# An antibody against a Streptomyces nuclear transport factor 2 family protein

How do you grip a surface where hydrophobic side chains lie among histidines, acids and a lysine? That is the problem posed by this site on a nuclear transport factor 2 family protein from Streptomyces. A binder must cover the greasy parts while offering partners to any polar groups it takes away from water.

Target: MAPAPQETVDLLNDYFGALEAKDFDRLRAFYADDVTLTFANHPTITGADHVLALMTDLAGKLERIEHRLLRVWQEGDGVVILEVRCVYHLNDGGVIEITACSVFAITDGKLADLRLYVDHAPVDAVLG

Starting antibody Fv: VH: QVQLQESGPGLVKPSQTLSLTCSFSGFSLSTSNMAVGWIRQPSGKGLEWLAHIAYDDTTYYNPSLKSRLTISKDTSKNQVSLKITSVTAADTAVYFCAHLETLFYAFFYWGQGTLVTVSS VL: DIQMTQSTSSLSASVGDRVTITCRASQSIGVHLNWYQQKPGKAVKLLIYYASLLQSGVPSRFSGSGSGTDYTLTISSLQQEDFATYFCQQSLRRPSTFGQGTKLEIK

Antibody residues carry H: for the heavy chain or L: for the light chain, numbered sequentially along each, and target residues have no prefix. All structures and outcomes here are computed rather than measured. Each step builds on the best design so far, called the reference, and is compared with it.

## The target's C-terminal end and the binder's loops

Is swapping R to N at position L:94 likely to harm binding?

Result: Yes, the predicted loss is large. In CDR-L3, L:R94 hydrogen-bonds to the backbone of G128, the target's last residue. Asparagine may be too short to fill that place, but the variant cannot be placed reliably on the target, so its contacts are unknown.

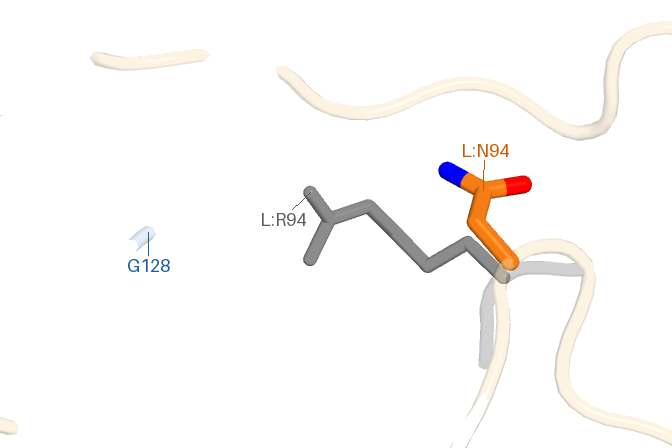
R to N at L:94 near G128, overlaid on the reference pose, with the old side chain gray, the new one orange and the target blue. In every panel, a dashed line is a polar contact in that particular model; the discussion ignores those that don't recur across predictions.

Do F to H at position H:104 and Y to R at position H:105 together make a better or a worse binder?

Result: A far worse one, by prediction. In CDR-H3, H:F104 rests against P43 and I45, while H:Y105 grazes G128. A polar histidine may suit that hydrophobic patch poorly, but the variant has no dependable bound structure, and this step cannot separate the swaps.

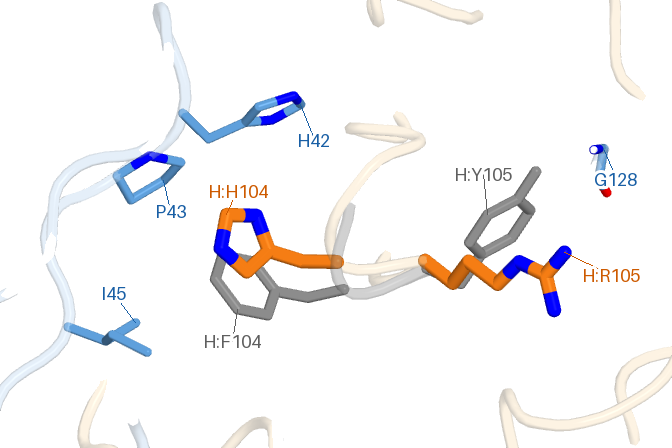
F to H at H:104 and Y to R at H:105, overlaid on the reference pose beside H42, P43, I45 and G128.

What should we expect from A to R at position H:54 with L to I at position L:53?

Result: Probably improved binding, and both swaps enter the reference. In CDR-H2, the alanine has no stable contact, whereas H:R54 just reaches D124, A125 and G128. In CDR-L2, isoleucine covers I45 and H50 as leucine does. Elsewhere, H:N33 gains contact with N41. A positive charge near acidic D124 may help, though either swap could be responsible.

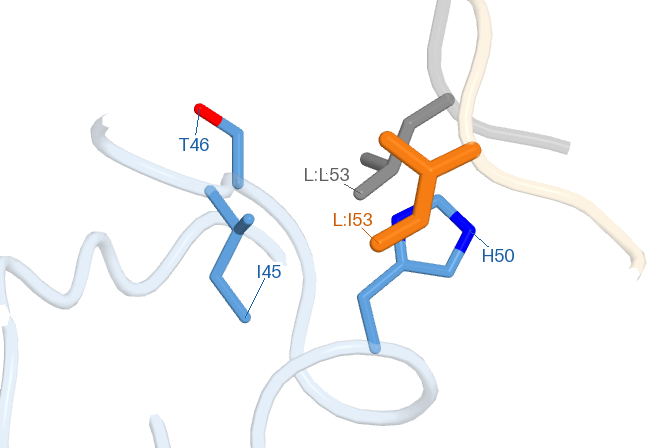
L to I at L:53, with I45, T46 and H50.

How does Y to R at position H:105, on its own, compare with the reference?

Result: It probably outperforms the reference, and replaces it. The tyrosine, by now hydrogen-bonded to the G128 backbone, gives way to an arginine bonded to the L127 backbone. Hydrogen bonds also appear from L:H32 to K61 and from L:R94 to G128. These gains seem to outweigh placing arginine near the positive K61. Suspicion for the earlier paired loss thus falls on histidine at H:104, although the background has changed.

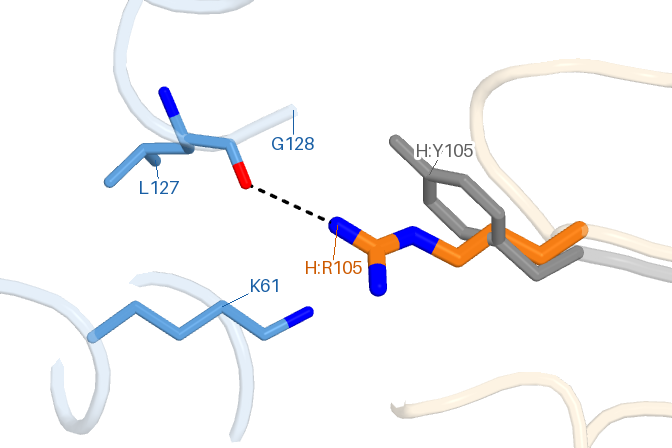
Y to R at H:105, with K61, L127 and G128.

## The N41 to I45 loop and the neighbouring helix

Are N to G at position H:33 and E to D at position H:101 likely to be harmful?

Result: No, they are predicted to help, and both are carried forward. In CDR-H1, H:N33 touches N41 and H42 and bonds to the N41 backbone, while glycine merely brushes H42. In exchange, H:T31 settles against N41 and H:S32 hydrogen-bonds to it. In CDR-H3, aspartate keeps glutamate's hydrogen bond to H42 but leaves P43. Perhaps the smaller residues together let CDR-H1 sit closer.

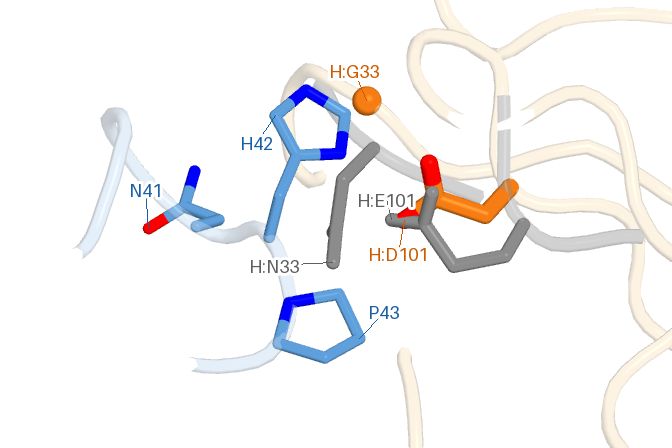
N to G at H:33 and E to D at H:101, with N41, H42 and P43.

Would you judge the binder better or worse after R to H at position H:54 and V to R at position L:31?

Result: Worse, as modelled. H:R54 now lies against D124 and bonds to its backbone, whereas histidine finds no lasting contact, and the bond from H:Y55 to D124 goes too. In CDR-L1, valine's contact with D57 becomes arginine's with A53, and L:H32 loses its packing against D57. New contacts from H:F104 to L54 and H:R105 to G128 apparently fail to offset a looser hold on both acids.

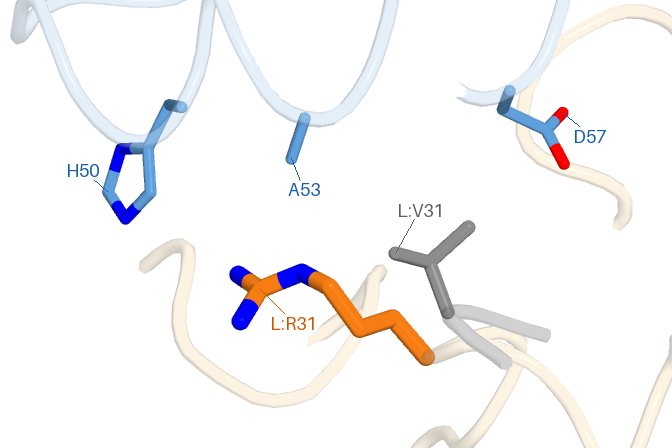
V to R at L:31, with H50, A53 and D57.

What is the expected outcome of F to D at position H:108 with Y to M at position L:49?

Result: Probably diminished binding. H:F108 in CDR-H3 covers P43, and the framework residue L:Y49 covers I45. Aspartate loses the first contact, methionine scarcely keeps the second, and H:S32 loses a hydrogen bond to N41. This nonpolar stretch plausibly prefers broad rings to a small acid or a flexible chain.

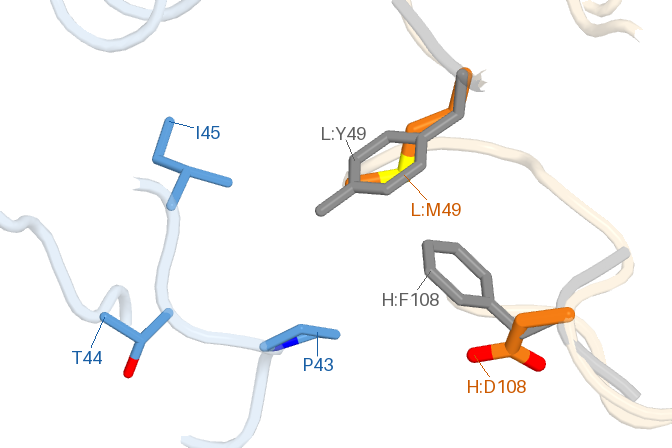
F to D at H:108 and Y to M at L:49, with P43, T44 and I45.

How does T to R at position H:31 measure up against the reference?

Result: It probably matches the reference, which stays as it is. Threonine leans on N41, while arginine hydrogen-bonds to it. A new hydrogen bond must pay for displaced water and lost flexibility, which may explain the even trade.

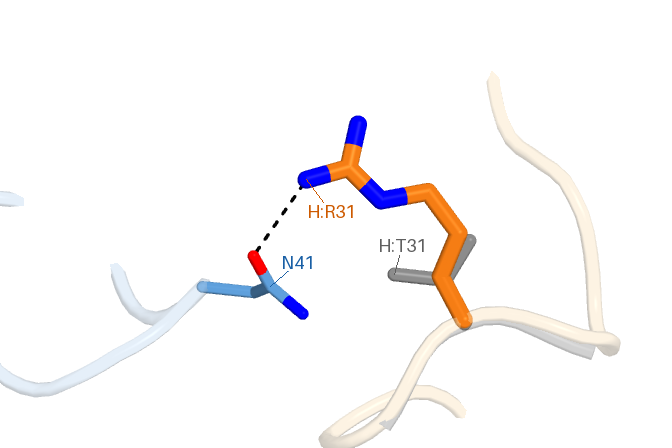
T to R at H:31, with N41.

## The G128 edge and the patch around H42

Is R to Y at position L:94 likely to hurt?

Result: No, it is likely neutral, and it is not adopted. Tyrosine rests against G128 instead of bonding to its backbone. H:R54 and H:R105 take up hydrogen bonds there, possibly compensating, although H:R54 loses its packing against D124.

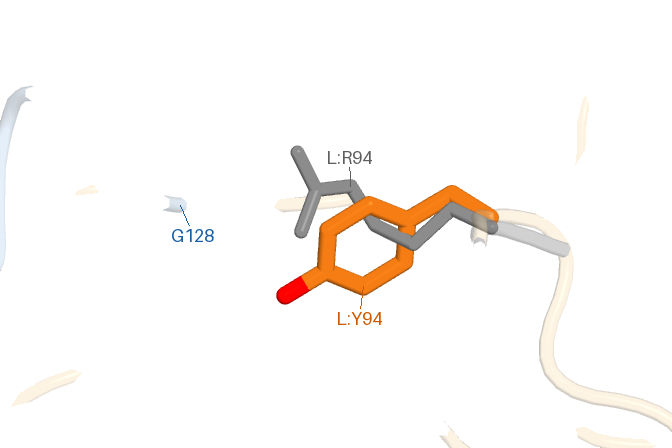
R to Y at L:94, with G128.

Do L to F at position H:103 and S to G at position L:52 give a better or a worse binder?

Result: A worse one, in the prediction. In CDR-H3, phenylalanine meets F39, H42 and L54 just as leucine does, and in CDR-L2 both serine and glycine skim H50. These direct contacts do not explain the loss. Elsewhere, contacts disappear between H:S32 and N41, H:R54 and D124, and H:Y55 and A121. The bulkier ring may displace the heavy chain, or glycine may loosen its own loop.

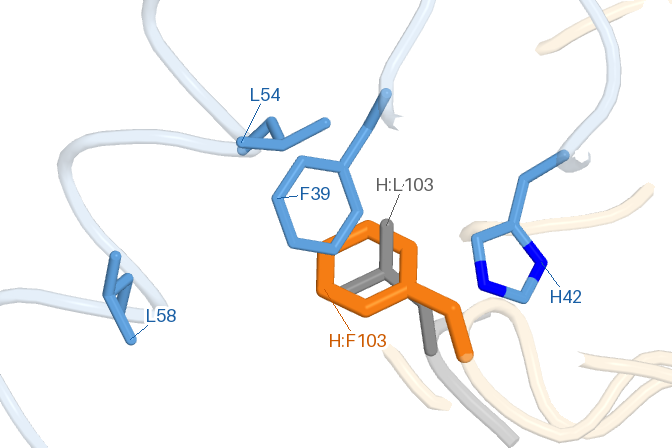
L to F at H:103, with F39, H42, L54 and L58.

What do you expect from R to K at position L:94?

Result: Probably unchanged binding, so arginine stays. Lysine only grazes G128, without arginine's backbone hydrogen bond. Since lysine and tyrosine are tolerated and asparagine is not, reach or bulk seems to matter more than charge or that particular bond.

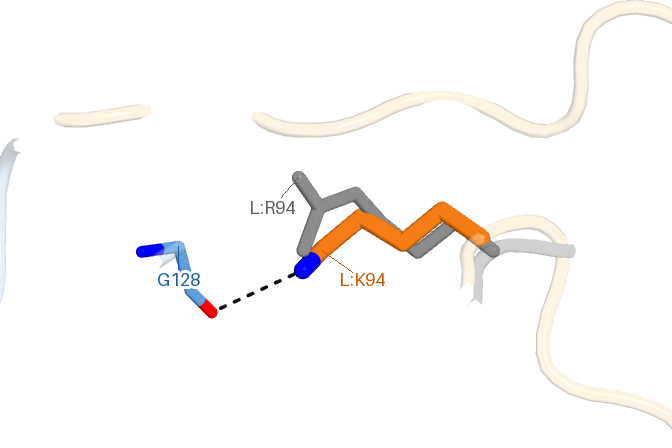
R to K at L:94, with G128.

How does the design fare with D to L at position H:101 and V to Y at position L:31?

Result: It probably underperforms the reference by a wide margin. Leucine cannot make aspartate's hydrogen bond to H42 and lies against P43 instead. Tyrosine, like arginine earlier, touches A53 rather than D57. Depriving H42 of a polar partner is a plausible cause, but extra bulk at L:31 may contribute.

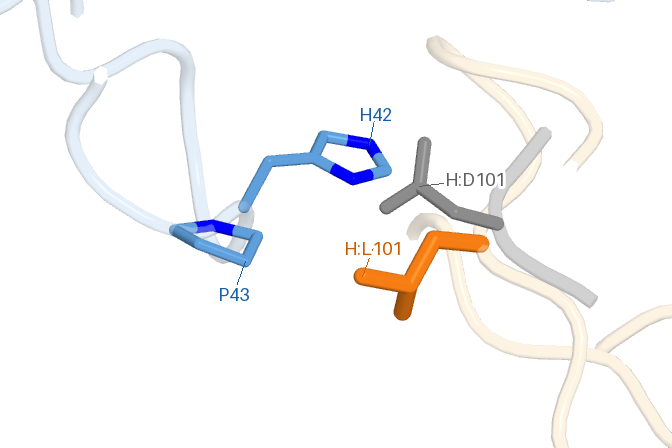
D to L at H:101, with H42 and P43.

## The heavy chain at P43, N41 and D124

Is F to Y at position H:108 likely to damage binding?

Result: No, it is predicted to be neutral, and phenylalanine remains. Either ring covers P43, consistent with a preference for an aromatic face here. H:T102 gains a hydrogen bond to D124 and H:F104 reaches L54, while H:S32 loses a bond to N41 and L:Y49 leaves I45. The changes appear to cancel.

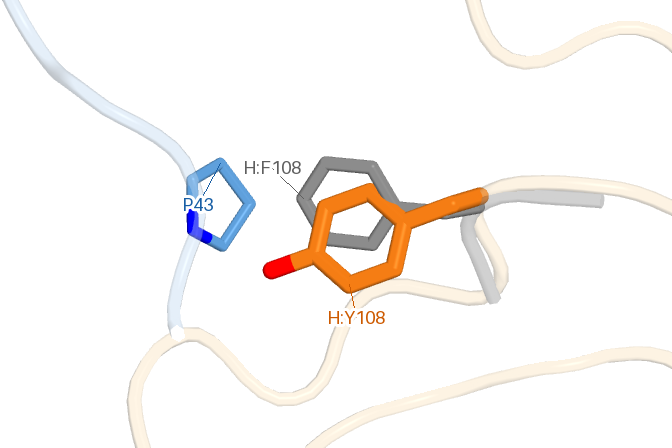
F to Y at H:108, with P43.

Would S to Y at position H:32 with R to H at position H:54 make this binder better or worse?

Result: Worse, as computed. Tyrosine keeps serine's backbone hydrogen bond to N41 but not its side-chain one. It also touches A40, H120 and A121 and bonds to D124. Meanwhile, histidine again gives up arginine's hold on D124, H:Y55 and H:R105 lose their bonds to D124 and L127, and H:F104 leaves H42. Histidine at H:54 is suspect in both losing pairs, though it is not tested alone.

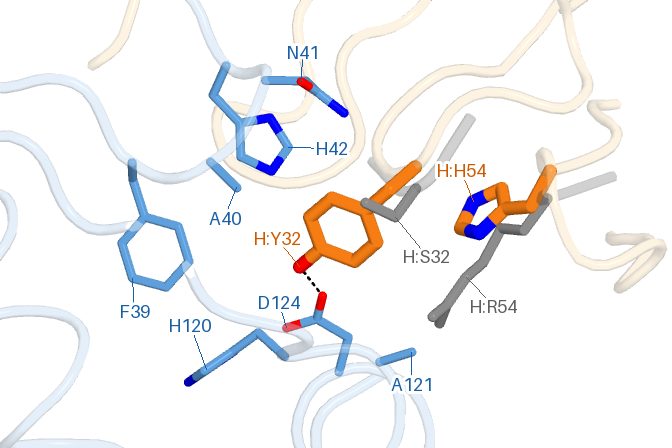
S to Y at H:32 and R to H at H:54, with target residues including N41, H120, A121 and D124.

## The whole interface

The best design, predicted to bind far better than the start, carries N to G at H:33, A to R at H:54, E to D at H:101, Y to R at H:105 and L to I at L:53.

Final design: VH: QVQLQESGPGLVKPSQTLSLTCSFSGFSLSTSGMAVGWIRQPSGKGLEWLAHIRYDDTTYYNPSLKSRLTISKDTSKNQVSLKITSVTAADTAVYFCAHLDTLFRAFFYWGQGTLVTVSS VL: DIQMTQSTSSLSASVGDRVTITCRASQSIGVHLNWYQQKPGKAVKLLIYYASILQSGVPSRFSGSGSGTDYTLTISSLQQEDFATYFCQQSLRRPSTFGQGTKLEIK

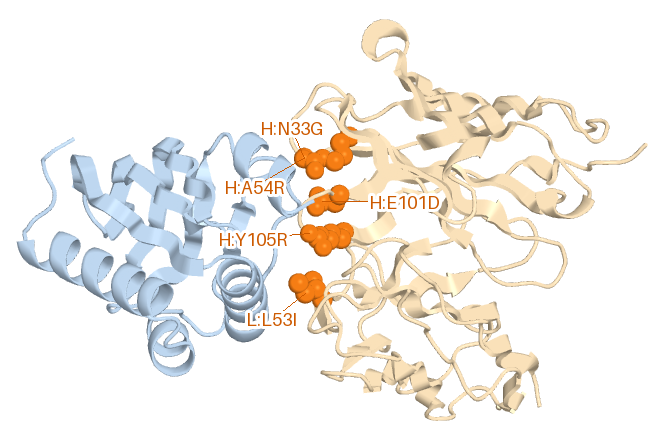
The final complex, with the target pale blue, the binder pale orange and the changed side chains as orange spheres.

So what does this target want? The predictions favor hydrophobic cover over F39, P43, I45 and L54, supplied by leucine at H:103, isoleucine at L:53, and phenylalanine or tyrosine rings in H:F104, H:F108 and L:Y49. They favor a short acid at H:101 facing H42, together with glycine at H:33 and a serine at H:32 that bonds to N41.

Around that centre, they favor arginines at H:54 and H:105 reaching the target's C-terminal backbone, with H:Y55 bonding to D124, and L:H32 and L:Y50 to D57. L:94 accepts arginine, lysine or tyrosine, and H:31 accepts threonine or arginine.

The predictions argue against a short asparagine at L:94. On the weaker evidence of paired swaps, they also discourage histidine at H:54 or H:104, more bulk at L:31, H:32 or H:103, removing the rings over P43 and I45, and a nonpolar side chain at H:101.